# Nanobody variants against a VapC toxin

The target is a bacterial VapC family toxin of a type II toxin-antitoxin system.

Target sequence: MFLLDTNICIFLIKKKNQILIDKINKNYNKGIFISTLTLAELEFGIQNSEQKEKNRISLIEFLTIFDVLPFEERDTQAFGIIKADLRKSGNLISSIDALLAAQAISRNLIFITNNTKEFKRVKNLIFEDWSQ

Starting nanobody, numbered sequentially along the chain: EVQLLESGGGLVQPGGSLRLSCAASGFTFRNRALSWVRQAPGKGPEWVSAINGGGGLADYADSVKGRFTISRDNSKNTLYLQMNSLRAEDTAVYYCAKGWLKFGQLGDYRGQGTLVTVSS

Folding the sequences together gives this model.
Amino acid sequence: MFLLDTNICIFLIKKKNQILIDKINKNYNKGIFISTLTLAELEFGIQNSEQKEKNRISLIEFLTIFDVLPFEERDTQAFGIIKADLRKSGNLISSIDALLAAQAISRNLIFITNNTKEFKRVKNLIFEDWSQ
Amino acid sequence: EVQLLESGGGLVQPGGSLRLSCAASGFTFRNRALSWVRQAPGKGPEWVSAINGGGGLADYADSVKGRFTISRDNSKNTLYLQMNSLRAEDTAVYYCAKGWLKFGQLGDYRGQGTLVTVSS
Repeated sequence: MFLLDTNICIFLIKKKNQILIDKINKNYNKGIFISTLTLAELEFGIQNSEQKEKNRISLIEFLTIFDVLPFEERDTQAFGIIKADLRKSGNLISSIDALLAAQAISRNLIFITNNTKEFKRVKNLIFEDWSQ
Repeated sequence: EVQLLESGGGLVQPGGSLRLSCAASGFTFRNRALSWVRQAPGKGPEWVSAINGGGGLADYADSVKGRFTISRDNSKNTLYLQMNSLRAEDTAVYYCAKGWLKFGQLGDYRGQGTLVTVSS
């Protein structure tokens, strides 16, 4: 089962990457999730846009495709471990990215991202780049 | 197994009202946005409305805005469509759908449908 990062969701909403769309179609029946953290980022993007109503329609339509996975108390321990490990290695990733990685680890999900350079720093994260 | 069962259709005069229901099972209902899709005779499917998993965010096709209201009851795993001020062009088989029509290439899931006929 898979968890999509926010940039992957944006590419899917805009239909900007056929390789990614083909990967989604091939793996759809294996379970693909979107975090409530990603929803928070997408809602922020809508509020910053000049086409709020159009973008809200696009988001709702997109949400009919995938299950939304709430970030919960059970994910918080993995976040603490990830932040502490990254601090010891001298480089932090963004807090949102660390929270997403924590959810993927605690839920035993493969994280789908195009930002492999950042996420390879996260110990025990299994990730794939479906955009290439 | 995902199952969606629509009900509540029927024959109604123009200006009338109907409330459609969709009983859902086989997935975590509260985690999924769901939609209503309709298909008029001899036409392709048309997206009508969608609602997020929490029920606080809904959207509608322009043709039904102000007349139709989508809602859900997550304690009963049931999706609803309240249809008011019905018109002849609303005549269609109505489906509740999980991923229907918006990605174009995904397998999606819909029920058997419920027929709404609006006629004098």

The structures and binding effects described here, however plausible, are computed predictions and have not been measured.

## CDR2 and its CDR1 neighbours

The binder's Asn52, in CDR2, has no steady contact with the target. Is tyrosine in its place likely to harm binding? No, it is predicted to help, and this variant becomes the current lead.

Tyr52 hydrogen-bonds to the target's Glu43 and Arg56 and rests against its Ile60 and Leu63, while the binder's Leu57 lets go of Ile60. Tyrosine probably suits this mixed patch because it offers a ring to the hydrophobic residues and a hydroxyl to the charged ones.

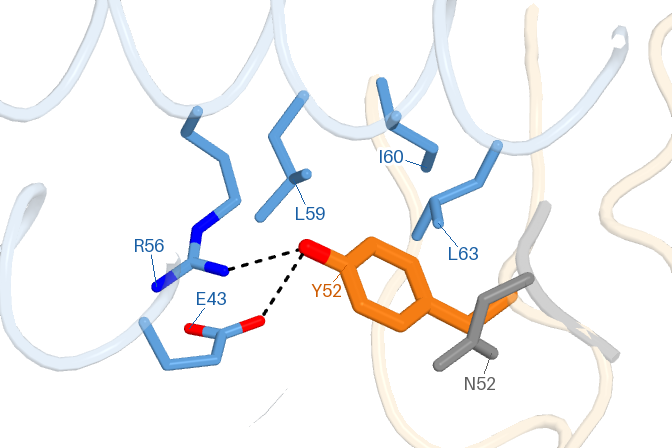
Tyrosine (orange) in place of Asn52 (gray), with target residues in blue, including Glu43, Arg56, Ile60 and Leu63. Throughout, dashed lines are the polar contacts of just the one model drawn; the text follows the consensus of the predictions, so the two can differ.

Asn31 in CDR1 touches the target's Asp67 and Val68 and shares a main-chain hydrogen bond with Val68, while Ala50 in CDR2 meets the target's Ile60. Do methionine in place of Asn31 and tyrosine in place of Ala50 impair binding? No, predicted binding is about the same, and the lead stays as it is.

The binder shifts, with Met31 keeping the main-chain bond and reaching the target's Phe33, and Tyr50 lying against the target's Arg56 and Ile60. A bond made by the backbone can survive a change of side chain, which may explain the tolerance at position 31.

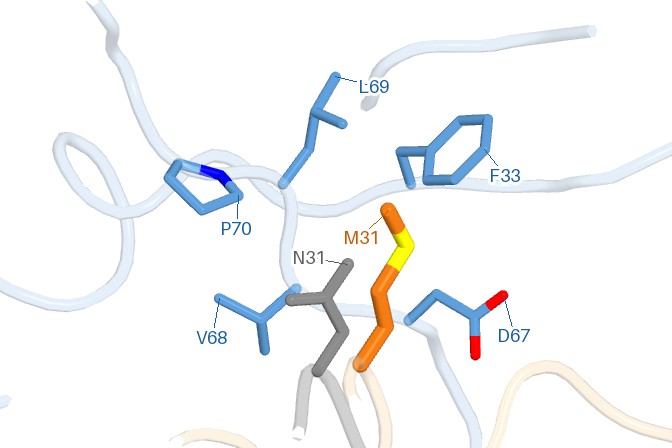
Methionine in place of Asn31, near the target's Phe33, Asp67 and Val68.

Another variant has threonine in place of that same Asn31 and serine in place of Leu101, a CDR3 residue that leans on the target's Glu61. If we ordered it, should we expect better or worse binding than the current lead's? Worse: predicted binding drops.

Thr31 keeps the main-chain bond and adds a hydrogen bond to the target's Asp67. However, Ser101 finds no lasting partner, and in the shifted pose Tyr52 leaves the target's Ile60. The lost packing may outweigh the new bond, though neither substitution can be blamed alone.

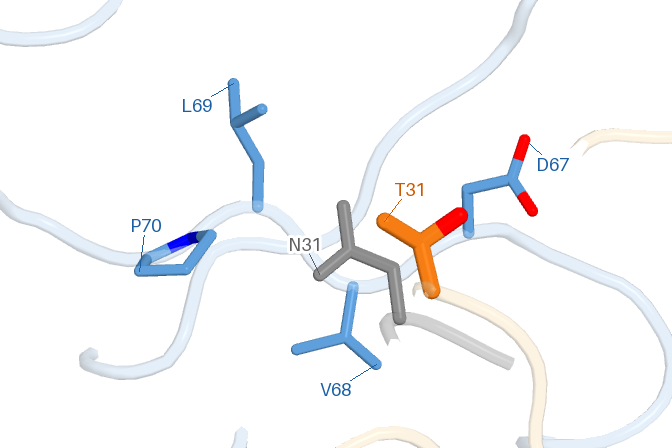
Threonine in place of Asn31, near the target's Asp67 and Val68.

## The backbone contacts at the target's Leu63 and Thr64

Gly99 in CDR3 hydrogen-bonds to the target's Thr64, backbone to backbone. Would valine in place of Gly99, with asparagine in place of Tyr52 and its four target contacts, count as affinity maturation? No, predicted affinity erodes severely.

No reliable bound arrangement emerges. Restoring Asn52 undoes the earlier gain, and a branched valine may also crowd a spot where the two main chains come close.

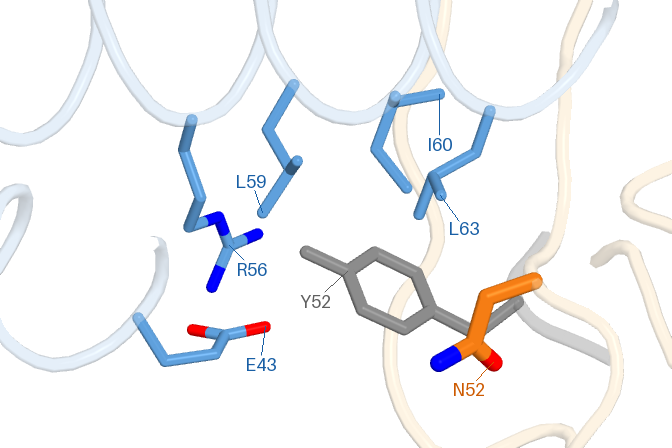
Asparagine in place of Tyr52, near the target's Glu43, Arg56, Ile60 and Leu63.

Ala33 in CDR1 sits against the target's Leu63 and Thr64 and makes a main-chain hydrogen bond with Leu63. Is lysine in its place likely to be harmful, together with proline in place of Ala50, beside the target's Ile60? Yes, it is predicted to be very harmful.

The binder cannot be placed with confidence, so any explanation is tentative. Lysine may be too long for alanine's space, and proline may distort the strand entering CDR2.

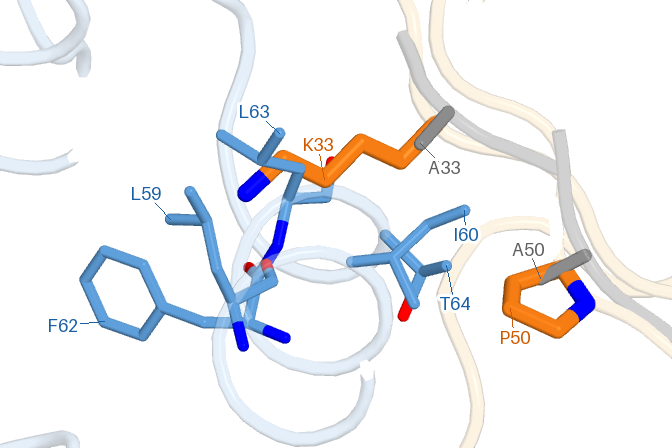
Lysine in place of Ala33 and proline in place of Ala50, laid onto the lead's pose near the target's Ile60, Leu63 and Thr64.

The binder's Ala33 and Gly99 hold the backbone of adjacent target residues, Leu63 and Thr64. Do tyrosine in place of Ala33 and glutamate in place of Gly99 impair binding? Yes, modelled binding is greatly impaired.

Again there is no trustworthy complex to inspect. Either larger side chain could hold the backbones apart, and glutamate would also bring a charge into close quarters.

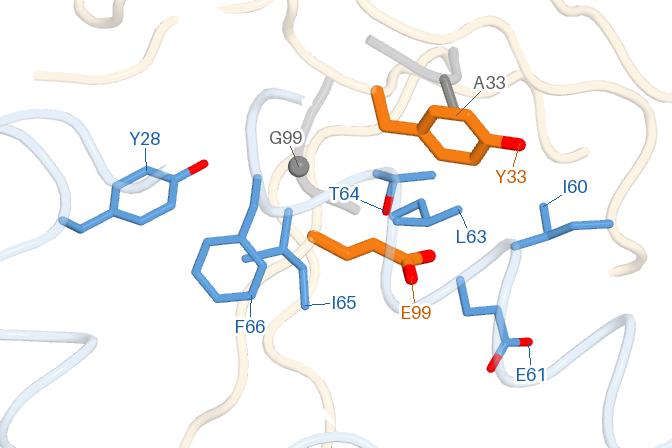
Tyrosine in place of Ala33 and glutamate in place of Gly99, near the target's Glu61, Leu63, Thr64 and Ile65.

## The CDR3 loop and position 32 of CDR1

In CDR3, Leu101 touches the target's Glu61, and Lys102 lies against the target's Lys15, positive charge beside positive charge. With glycine in place of both, does the variant bind better or worse than the current lead? Neither: the prediction is about the same, and the lead is kept.

The backbone of Gly101 hydrogen-bonds to the target's Lys15, Gly102 has no steady partner, and Gly99 loses its main-chain bond to the target's Thr64. Relief from charge repulsion and the new bond may roughly offset what is lost.

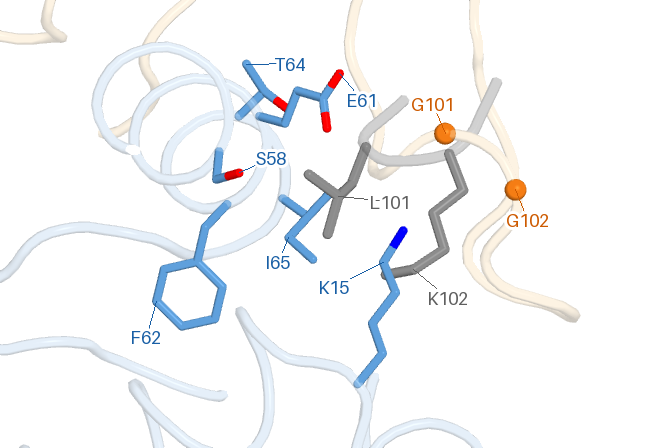
Glycine in place of both Leu101 and Lys102, near the target's Lys15, Glu61 and Thr64.

The binder's Arg32 runs along target residues Thr64 to Asp67, hydrogen-bonding to the backbone of the first three and forming a salt bridge with Asp67. Would asparagine in place of Arg32 mature affinity? No, computed affinity erodes.

Of that network, Asn32 manages only a hydrogen bond to the target's Asp67. Since this substitution comes alone, the loss belongs to it, probably because asparagine lacks both arginine's reach and its charge.

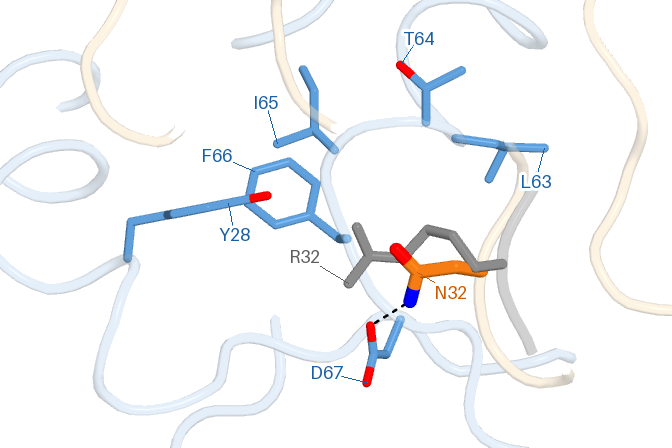
Asparagine in place of Arg32, near the target's Tyr28 and Thr64 to Asp67.

Back in CDR3, take threonine in place of Leu101, which meets the target's Glu61, and glycine in place of Lys102, which meets its Lys15. Is this pair likely to harm binding? No, it is predicted to be neutral, and it is not carried forward.

In a shifted pose, Thr101 only grazes the target's Lys15 and Gly102 its Asn25. Two different replacements of this pair have now made little difference, suggesting that the original side chains together add little.

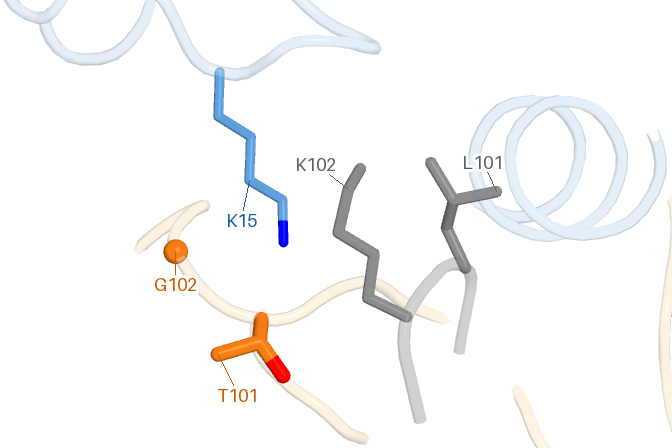
Threonine in place of Leu101 and glycine in place of Lys102, near the target's Lys15, with the earlier binder laid onto the new pose.

## Along the target helix from Arg56 to Ile65

Consider a variant with only serine in place of Gly99, the backbone partner of the target's Thr64. Should we expect it to bind better or worse than the current lead? Worse: modelled binding falls.

Ser99 still hydrogen-bonds to Thr64, but no longer backbone to backbone. The binder shifts, Arg32 loses its own bond to that target residue, and Tyr52 comes off the target's Ile60. Even a small side chain seems to disturb the fit here, consistent with the variants carrying valine or glutamate.

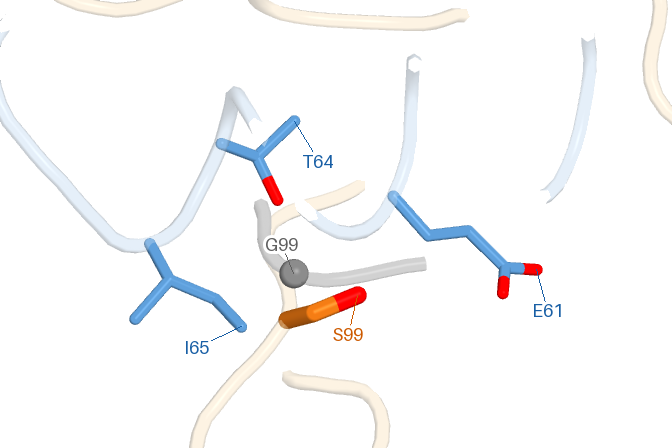
Serine in place of Gly99, near the target's Glu61, Thr64 and Ile65, with the earlier binder laid onto the new pose.

The binder's Ala33 and Tyr52 both touch the target's Leu63, and Tyr52 also bonds to the target's Glu43 and Arg56. Would serine in place of Ala33 and tryptophan in place of Tyr52 be an affinity-maturing change? No, predicted affinity falls sharply.

Though both substitutions look conservative, the model finds no convincing pose. Tryptophan is bulkier and lacks tyrosine's hydroxyl, while serine puts a polar group against a leucine. Either could be responsible.

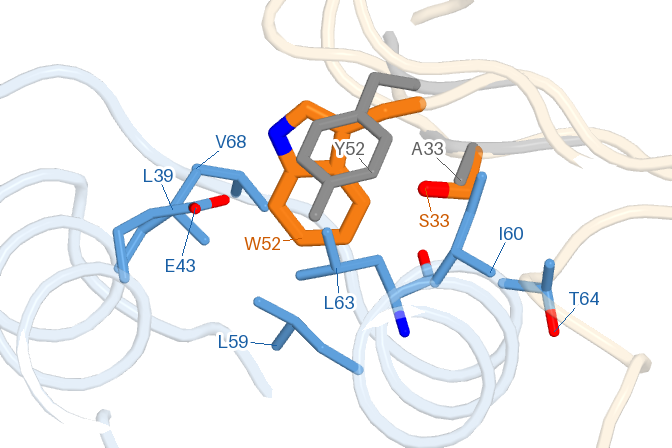
Serine in place of Ala33 and tryptophan in place of Tyr52, laid onto the lead's pose near the target's Glu43, Ile60 and Leu63.

The binder's Arg32 grips the target from Thr64 to Asp67, whereas Ile51 in CDR2 merely brushes the target's Ile60. Do lysine in place of Arg32 and leucine in place of Ile51 impair binding? Yes, predicted binding is badly impaired.

There is no dependable structure to read contacts from. Lysine keeps the charge but cannot reproduce arginine's spread of hydrogen bonds, an explanation that fits the asparagine variant too. Leucine might also unsettle CDR2.

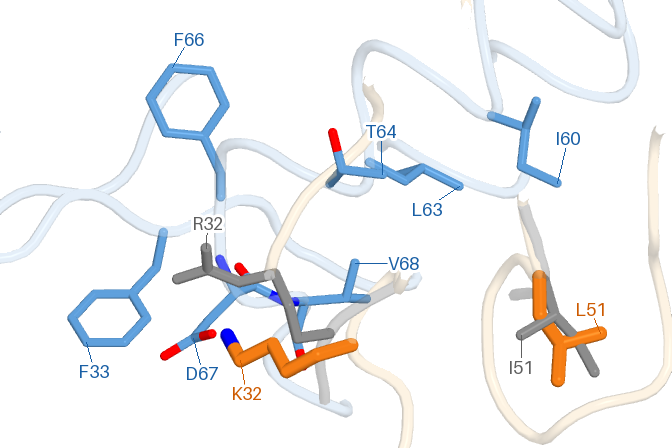
Lysine in place of Arg32 and leucine in place of Ile51, laid onto the lead's pose near the target's Ile60, Thr64, Phe66 and Asp67.

Neither Gln105 nor Gly107 in CDR3 has a steady contact with the target. Are asparagine in place of Gln105 and phenylalanine in place of Gly107 likely to be harmful? No, they are predicted to be beneficial, and both join Tyr52 in the current lead.

Phe107 lies against the target's Ile57, Ile60 and Glu61, and its backbone hydrogen-bonds to Glu61, which Asn105 scarcely reaches. As the binder shifts, its framework Trp47 meets both isoleucines and its Asp59 forms a salt bridge with the target's Arg56, while its Arg32 and Tyr52 each give up a hydrogen bond. Covering the helix's hydrophobic face is the likely benefit, although phenylalanine is not tested alone.

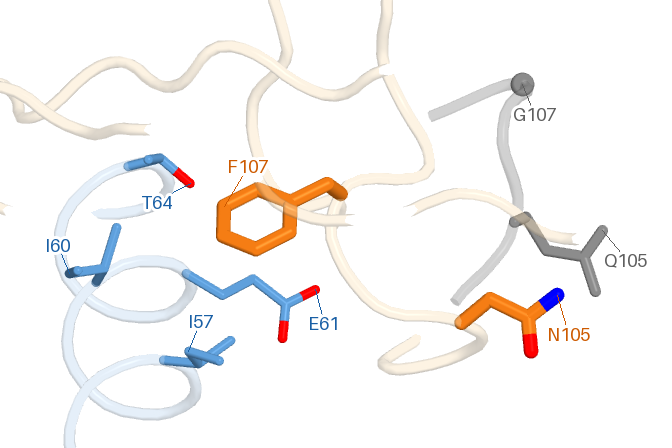
Asparagine in place of Gln105 and phenylalanine in place of Gly107, near the target's Ile57, Ile60 and Glu61, with the earlier binder laid onto the new pose.

Gly53 in CDR2 has no lasting target partner, and Trp100 in CDR3 only skims the target's Glu61 and Ile65. If we ordered serine in place of both, would the variant bind better or worse than the current lead? Far better, by prediction, and it becomes the lead.

Ser53 just brushes the target's Val68, and Ser100 its Ile65. Elsewhere the binder's Asn31 gains contact with the target's Asp67 and Arg32 with its Phe66, while the binder's Asp108 nears the target's like-charged Glu61. These contacts do not explain so large a gain. The loops may adopt their bound shape more readily, but neither serine can be credited separately.

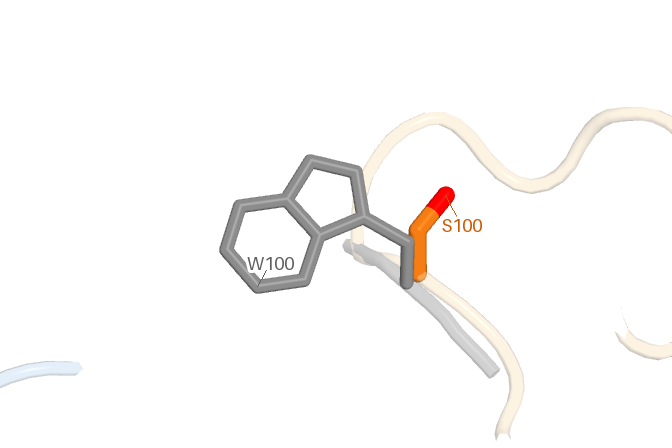
Serine in place of Trp100, with no target residue close enough to be drawn.

In this lead, Ala33 touches the target's Leu63 and bonds to its backbone, and Ala50 touches the target's Ile60. Would methionine in place of Ala33 and valine in place of Ala50 mature affinity? No, computed affinity erodes greatly.

Met33 touches the target's Leu63 and Val68 but loses the main-chain bond, while Val50 stays on the target's Ile60. The binder's Tyr52 trades the target's Ile60 and Leu63 for its Leu39 and Glu43, and Phe107 leaves the target's Ile57. The added bulk probably pushes neighbouring contacts out of place.

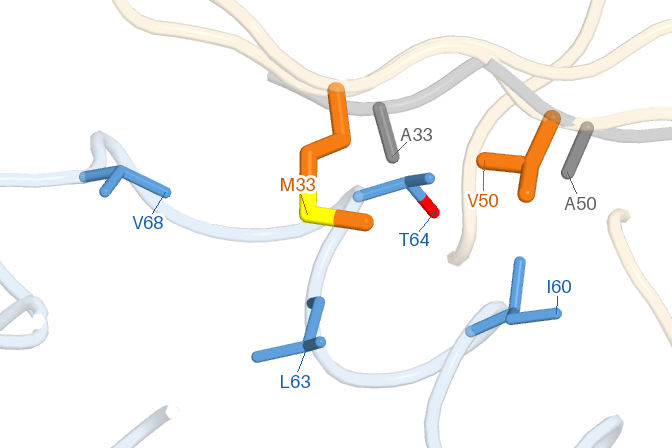
Methionine in place of Ala33 and valine in place of Ala50, near the target's Ile60, Leu63, Thr64 and Val68.

## The whole interface

The best design carries tyrosine in place of Asn52, serine in place of both Gly53 and Trp100, asparagine in place of Gln105 and phenylalanine in place of Gly107. It is predicted to bind far better than the starting nanobody, with a confidently modelled interface.

Its sequence: EVQLLESGGGLVQPGGSLRLSCAASGFTFRNRALSWVRQAPGKGPEWVSAIYSGGGLADYADSVKGRFTISRDNSKNTLYLQMNSLRAEDTAVYYCAKGSLKFGNLFDYRGQGTLVTVSS

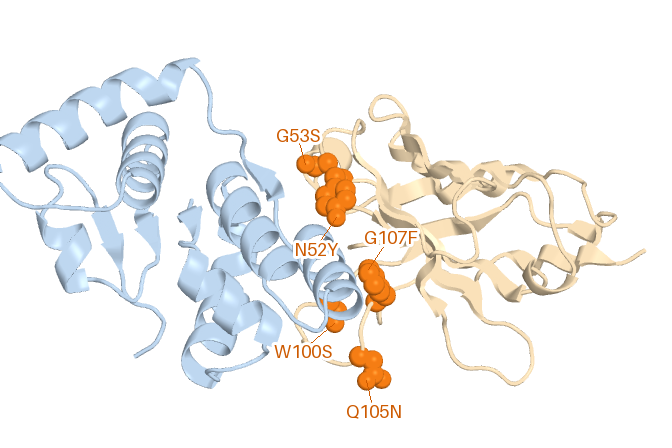
The final complex, with the target pale blue, the binder pale orange and the side chains that differ from the start as orange spheres.

What, then, does this target want from a binder? The predictions favor aromatic cover for the target's Ile57, Ile60 and Leu63, supplied by the binder's Tyr52, Phe107 and Trp47. At either end of that patch they favor complementary charge: the binder's Asp59 meets the target's Arg56, and its Arg32 meets the target's Asp67 while also bonding to the nearby backbone.

Where the main chains meet, the predictions favor small binder residues, glycine at 99 and alanine at 33. Every variant that replaces Ala33 fares far worse, though each carries a second substitution. Serines at 53 and 100 are favored as a pair, for reasons that remain unclear, and positions 31, 50, 101 and 102 accept some changes without a predicted gain.

The predictions argue against adding a side chain at 99, enlarging 33, or replacing Arg32 or Tyr52, even with residues that look chemically similar.